Tuning a nanobody against an acyl-CoA thioester hydrolase

The target, a Bacillota acyl-CoA thioester hydrolase or one domain of it: MTEITPYRRKAQYYETDQMGIIHHSNYIRWFEETRVDYLDKCEISYQRIEEIGIIIPVLEVLATYKEMVRFNDQVLIYTKVDEYTGTRLTLSYEIRNQTNELLTTGYSKHCFLSAETGRLISLKKSFPEVHQKFLNM

The starting nanobody: QVQLVESGGGLVQAGGSLRLSCAASRSSSSFVIMGWYRQAPGKQRELVADIDNGGDTYYADSVKGRFTIARDNAKNTAYLQMNSLKPEDTAVYYCNALGGFGSGPALWGQGTQVTVSS

Predicted starting complex, target first:
């Protein structure tokens, strides 16, 4: 079983605060970048999902900071599916350096809406082929 | 327990080439990242290059255009082709490997000496 390749990025100058460390708010944006990359690698990209009429809003995000990240640090961000029920999706994240030291953990929780109606949907009922792709993650 | 074994170091004149290899002791092991670090006397260990299991690479600025990293996933082996070597490339070169989400510390090799004479 080949694990999904982590999302690799370099911490940017504009992401730092006056102390020269990455401002805590930017980690939420890094989780989003990683989630987009992860779904692309799982062949259920946000672009494809939105084309067929599904929106995946964020209901909750949490970040737990363990070690500082600084300008020019290379980070690897790993994703795992903690839970998928057909109506809800929980992803967890690990941010690590290139020697695999754990720097930040977090999660995001999501639901599914119809782009047409704006209402909550069950992928099992409404989009069974997409439902199977999420189950296989 | 999986071990990383480096080979290919040695003494070479400036402008020459060396190819380092790093093999995992078990072919069934799976690593997301394999890479090379180096440490010169009196300096901190620095990342030279790494490569993920999808083939994406990273190179330190000091070695771009001169070094090439590759891996053979079936053999759990990484290679570092070092061309146009300079005396400042003299160091102990260490292989490492990273396991992915939830994994423990990086696995390290014992190191192989590369010495570039002027």
């Amino acid at each position: 079983m080949t694990e999904i390749t982590p999302y690799r990025r370099k911490a940017q100058y504009y992401e730092t605060d006056q102390m020269g460390i990455i401002h805590h708010s930017n980690y939420i944006r890094w989780f989003e970048e990683t989630r987009v990359d992860y779904l692309d690698k799982c062949e259920i990209s946000y672009q494809r999902i939105e084309e067929i009429g599904i929106i995946i809003p964020v209901l909750e995000v949490l970040a737990t900071y363990k070690e500082m990240v600084r300008f020019n640090d290379q980070v690897l961000i790993y994703t795992k599916v903690d839970e998928y029920t057909g109506t809800r999706l929980t992803l967890s994240y690990e941010i690590r350096n290139q020697t695999n030291e754990l720097l930040t953990t977090g999660y995001s929780k999501h639901c599914f809406l119809s782009a047409e109606t704006g209402r909550l949907i069950s992928l099992k009922k409404s989009f069974p082929e997409v439902h199977q792709k999420f189950l296989n993650m | 327990q999986v071990q990383l074994v480096e080979s290919g170091g040695g003494l070479v004149q400036a402008g020459g080439s060396l190819r380092l290899s790093c093999a995992a002791s078990r072919s069934s092991s799976s690593f997301v990242i394999m890479g090379w670090y180096r440490q010169a006397p009196g300096k901190q260990r620095e990342l030279v290059a790494d490569i993920d299991n999808g083939g994406d690479t990273y190179y330190a600025d000091s070695v771009k255009g001169r070094f090439t990293i590759a891996r053979d996933n079936a053999k759990n082996t990484a290679y570092l082709q070092m061309n146009s070597l300079k005396p400042e490339d003299t160091a102990v070169y260490y292989c490492n490997a990273l396991g992915g989400f939830g994994s423990g510390p990086a696995l390290w090799g014992q190191g192989t000496q590369v010495t570039v004479s002027s």

The site spans the target's N-terminal stretch from Glu3 to Arg8, strands carrying Leu76, Tyr78 to Lys80 and Ser92 to Glu94, and a loop at Gln98 to Asn100. Numbering is sequential along each chain, not by an antibody scheme.

All structures and binding outcomes here are computed, with nothing measured at the bench. Each candidate adds nanobody substitutions to the template, the best design so far.

Q: What happens with G54A in CDR2, plus G100R and F101W in CDR3?

A: The candidate scores far below the template, with no reliable pose. Both glycines only graze the target, but Phe101 lies against target Tyr78 to Lys80 and Ser92 to Glu94. Added bulk may disrupt that fit, though no single substitution can be blamed.

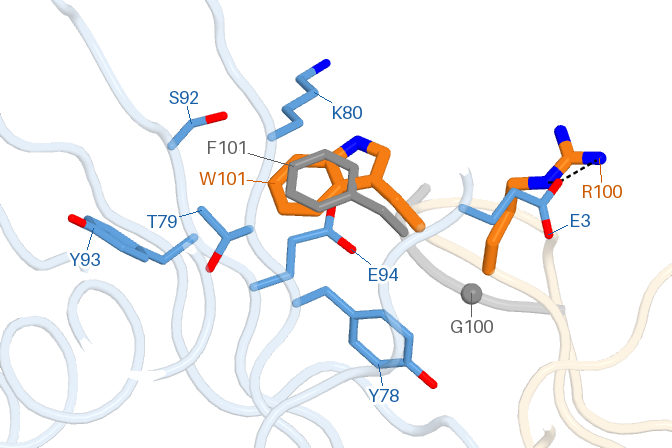
F101W and G100R near target Glu3, Tyr78 and Glu94, with old side chains gray, new ones orange and target residues blue. Throughout, dashed lines are the polar contacts of just the one model drawn; the discussion ignores those that don't recur across predictions.

Q: How do G99S and G100A fare in CDR3?

A: They come out far behind in the prediction, without a dependable pose. Both glycines brush target Glu3 and Asn100, too lightly for lost contacts to explain this. The loop's shape may change.

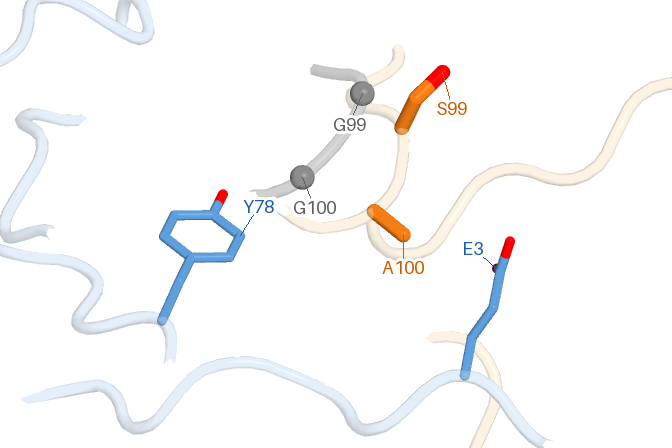
G100A and G99S with target Glu3 and Tyr78.

Q: And G99S with S29F in CDR1?

A: This pair scores below the template, and its placement is uncertain. Ser29 has no lasting target contact and Gly99 hardly any, so the contacts offer no explanation.

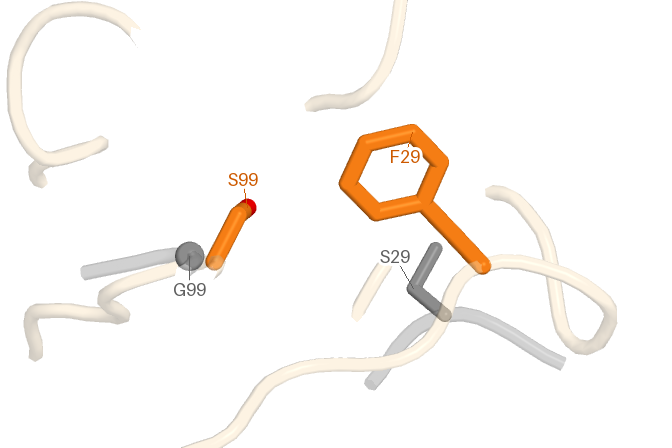
G99S and S29F, with no target residue near enough to draw.

Q: What about V32Q in CDR1, with G99Y and G100A?

A: The prediction puts it far behind, with no settled pose. Val32 rests on target Glu3, Pro6 and Tyr78. Polar glutamine may suit that patch poorly, but both glycine replacements are suspects too.

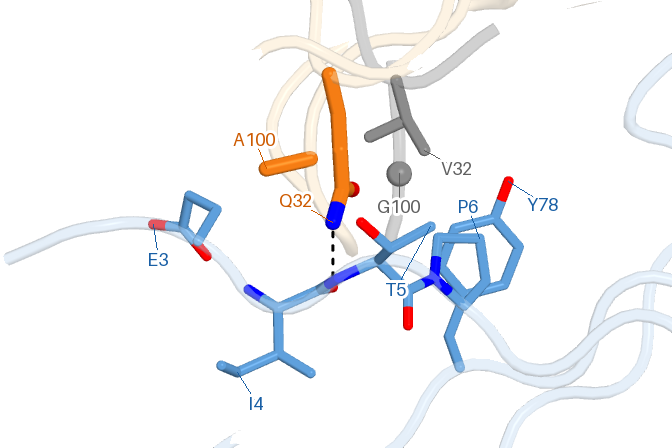
V32Q and G100A near target Glu3, Pro6 and Tyr78.

Q: What does D52E in CDR2 do alongside G99S?

A: It scores above the template and replaces it. Asp52 only leans on target Thr5. Glu52, a carbon longer, adds a hydrogen bond to it and a salt bridge to target Arg8. That reach plausibly explains the gain, since Ser99 merely skims target Glu3, though neither is tested alone.

Nearby, nanobody Tyr58 settles against target Arg8, Ile33 trades target Leu76 for Pro6, and Val32 lets go of that proline.

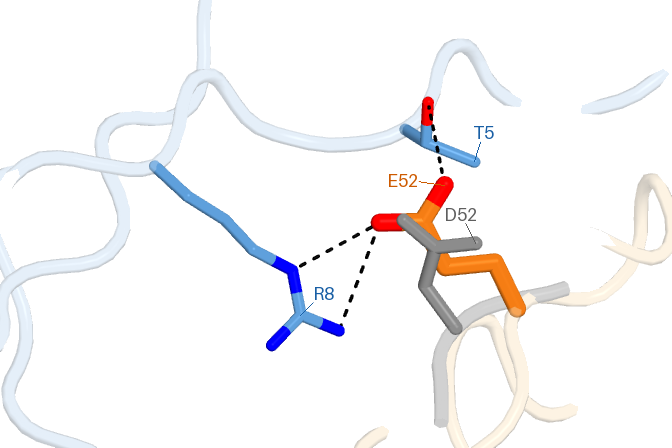
D52E with target Thr5 and Arg8.

Q: What about G100A alone?

A: It comes out far behind in the prediction, lacking a reliable pose. Gly100 only brushes target Glu3, Tyr78 and Arg96. In this version of CDR3, glycine may permit a backbone shape that alanine disfavors.

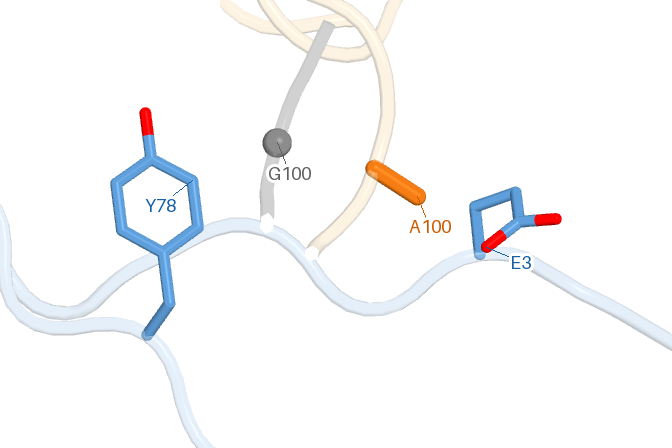
G100A with target Glu3 and Tyr78.

Q: How does D50S in CDR2 fare with G100N and P105F in CDR3?

A: The candidate scores far below the template and cannot be placed with confidence. Serine cannot keep Asp50's salt bridge to target Arg8. Gly100 and Pro105 hardly contact the target but may shape the loop, so any of these could matter.

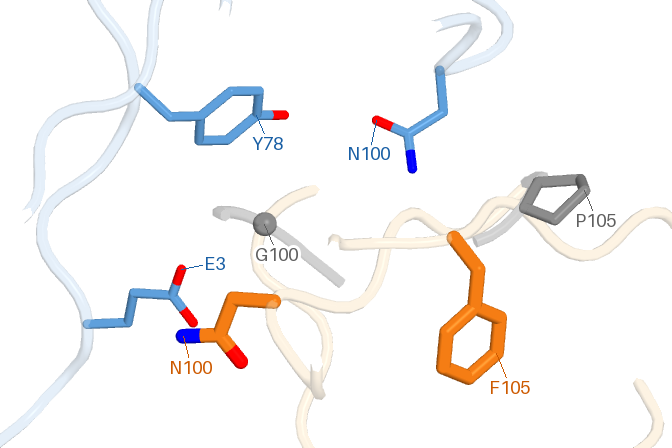
P105F and G100N overlaid on the template's pose, with target Glu3, Tyr78 and Asn100.

Q: What does N53S do in CDR2?

A: It comes out ahead in the prediction and is carried forward. By now Asn53 just grazes target Thr2, Glu3 and Thr5, and the smaller serine grazes the latter two. No new bond accounts for the gain.

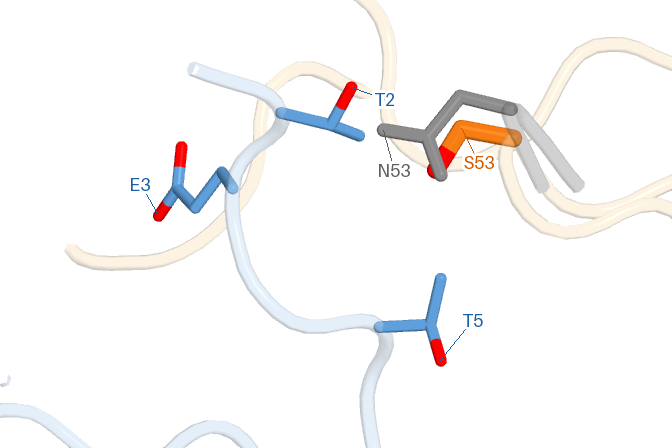
N53S with target Thr2, Glu3 and Thr5.

Q: What happens with L98K, G100A and S103K, all in CDR3?

A: The trio scores above the template and becomes the new one. Leu98 sat against target Asn100, whereas Lys98 lies along target Leu76 and hydrogen-bonds to the backbone of target Gln98. Position 103 gives up hydrogen bonds to target Arg96 and Asn100, and both Lys103 and Ala100 pack against target Glu3, whose negative charge may suit a lysine neighbor.

Nanobody Phe101, Gly102 and Gly104 lose backbone hydrogen bonds, while Val32, Tyr37 and Ala106 gain packing. The loop seems to reseat itself, which could explain why alanine now fits at 100. The credit belongs to the combination.

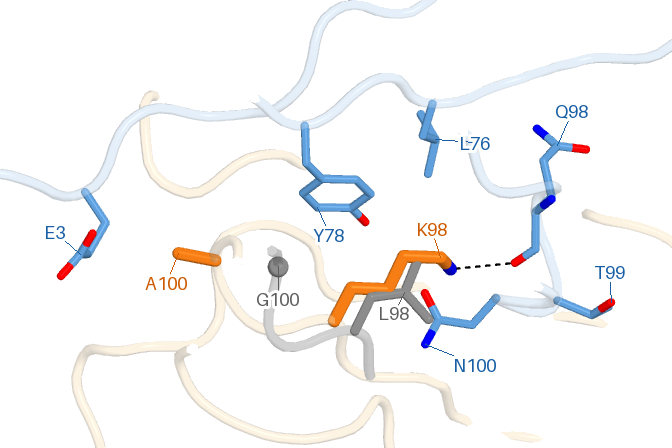
L98K and G100A with target Glu3, Leu76, Gln98 and Asn100.

Q: How about I33S in CDR1 with Y58R in CDR2?

A: It scores far below the template, with no convincing pose. Ile33 touches target Pro6 and Leu76, and Tyr58 lies on target Arg8. Serine offers little nonpolar surface and arginine brings a like charge, so both could hurt.

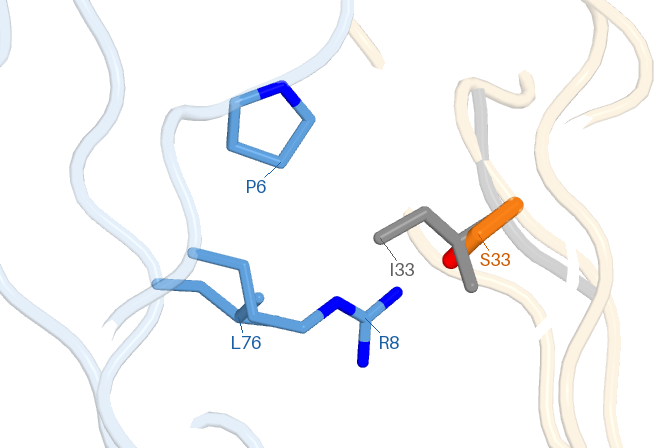
I33S overlaid on the template's pose, with target Pro6, Arg8 and Leu76.

Q: And Y58W with N96I at the base of CDR3?

A: These come out behind in the prediction. Trp58 still packs on target Arg8, and Ile96 brushes target Asn100 where Asn96 had no stable contact. Although nanobody Tyr37 gains target Thr99, Lys98 loses its hold on target Leu76 and Gln98, and Ala106 leaves target Asn100. Those losses may be the cost.

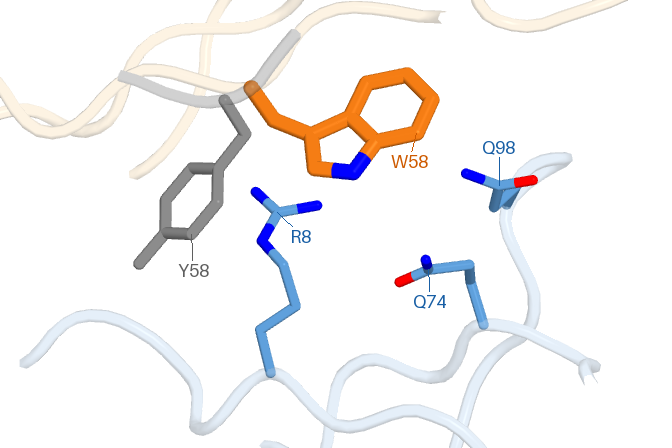
Y58W with target Arg8, Gln74 and Gln98.

Q: What do I33L and, in CDR3, A106T do?

A: They score far below the template, leaving the pose unresolved. Leucine keeps the nonpolar character of Ile33 but branches differently, while threonine adds bulk where Ala106 meets target Asn100. Either could spoil a close fit.

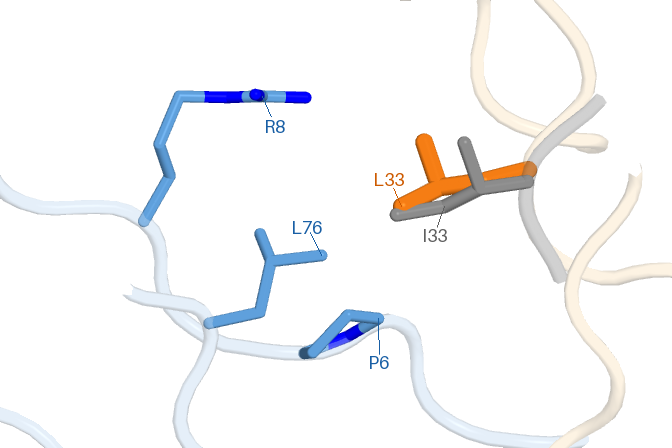
I33L with target Pro6, Arg8 and Leu76.

Q: What about D50T, Y58I and N96E?

A: The prediction places this candidate far behind, without a trustworthy pose. It removes both the acid and the aromatic ring that meet target Arg8, a likely cause. Asn96 has no firm target contact, but its replacement may contribute.

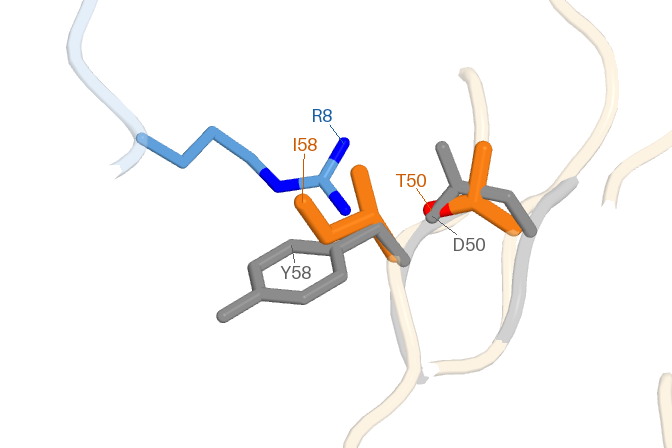
Y58I and D50T overlaid on the template's pose, with target Arg8.

Q: How does Y58R fare with S99A?

A: It scores below the template. Arg58 packs against target Arg8 as tyrosine did, but brings positive charges together. Position 99 only skims target Tyr78 either way, so repulsion is the likelier explanation.

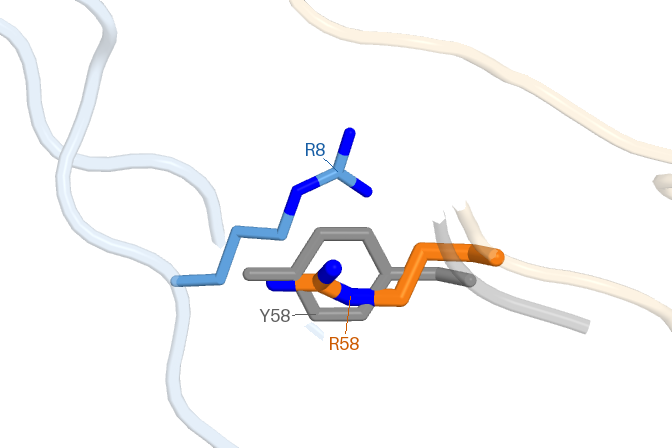
Y58R with target Arg8.

Q: What does E52A do alone?

A: It comes out behind in the prediction. Alanine still touches target Thr5 but loses the hydrogen bond there and the salt bridge to target Arg8, supporting the value of glutamate's acidic tip. Contacts shift farther away too, with nanobody Lys98 losing its hydrogen bond and Trp108 leaving target Thr99.

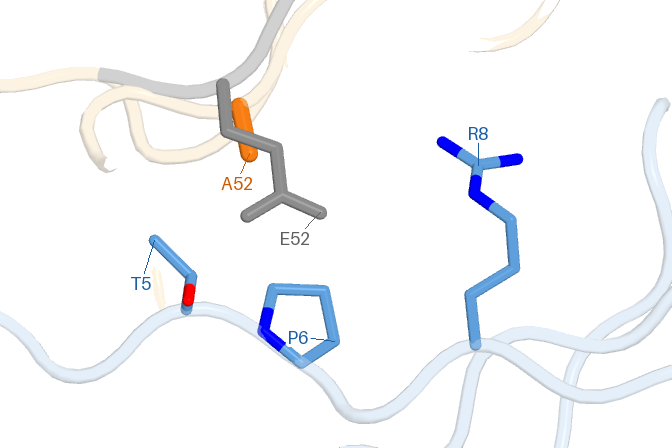
E52A with target Thr5, Pro6 and Arg8.

Q: What happens with Y58F and A106S?

A: The pair scores below the template. Phe58 stays against target Arg8, and Ser106 keeps its packing on target Asn100 while adding a hydrogen bond. The contacts do not explain the drop, and an extra bond evidently guarantees nothing.

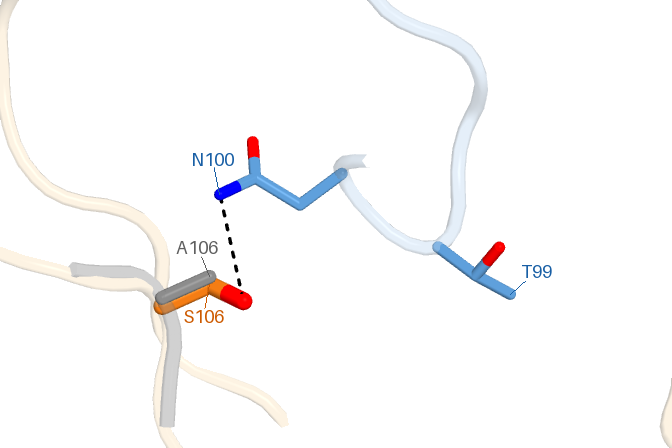
A106S with target Thr99 and Asn100.

Q: And I33N alone?

A: It scores far below the template, with no dependable pose. Asparagine puts a polar amide where isoleucine meets nonpolar target Pro6 and Leu76. Together with the serine and leucine candidates, this suggests that the spot needs nonpolar character and perhaps isoleucine's particular shape.

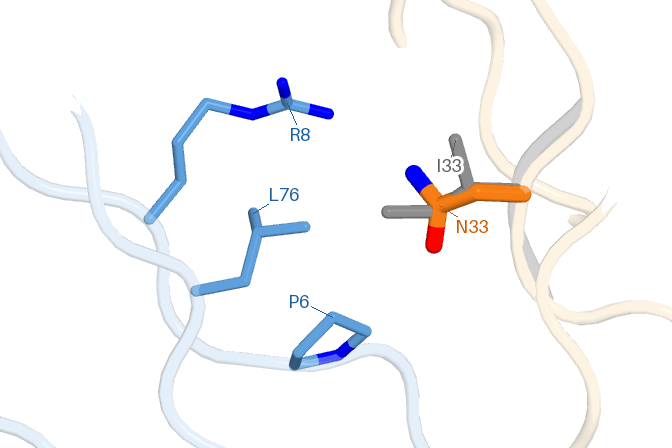
I33N overlaid on the template's pose, with target Pro6, Arg8 and Leu76.

Q: How does Y58F fare with F101H?

A: It comes out far behind in the prediction. Phe58 again stays on target Arg8. The smaller, more polar His101 keeps target Tyr78 to Lys80 and Glu94 but loses Ser92 and Tyr93. Since the other Y58F candidate falls less, histidine probably does most of the damage.

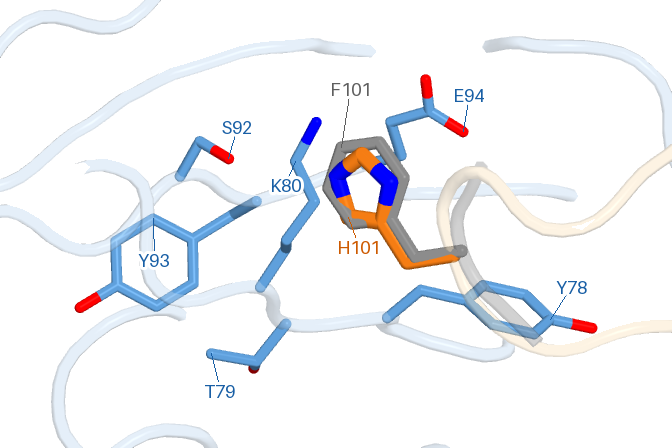
F101H with target Tyr78 to Lys80 and Ser92 to Glu94.

The best design carries D52E, N53S, L98K, G99S, G100A and S103K. It scores far above the starting nanobody, with a confidently predicted interface.

Its sequence: QVQLVESGGGLVQAGGSLRLSCAASRSSSSFVIMGWYRQAPGKQRELVADIESGGDTYYADSVKGRFTIARDNAKNTAYLQMNSLKPEDTAVYYCNAKSAFGKGPALWGQGTQVTVSS

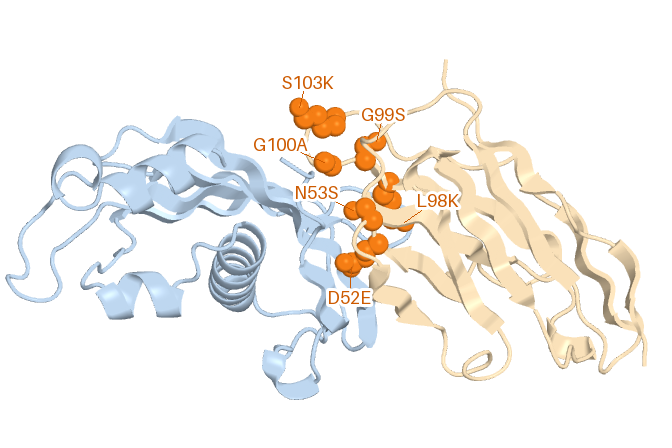
The final complex, target pale blue and nanobody pale orange, with side chains that differ from the start as orange spheres.

So what does this target want? The predictions favor phenylalanine at nanobody position 101, spanning the target's Tyr78 and Glu94 strands, and nonpolar Val32 and Ile33 over target Pro6, with Ile33 also reaching Leu76. Around target Arg8, they favor acidic Asp50 and Glu52 plus Tyr58, with the glutamate also bonding to target Thr5 and a small serine next door at 53.

In CDR3 they favor Lys98, Ala100 and Lys103 as a set, engaging target Leu76, Gln98 and Glu3. Nanobody Tyr37, Ala106 and Trp108 cover the target's Gln98 to Asn100 loop. The predictions argue against polar residues at 33, stripping acids from around target Arg8 or placing a positive charge beside it, swapping the ring at 101, and replacing Gly100 without its accompanying lysines.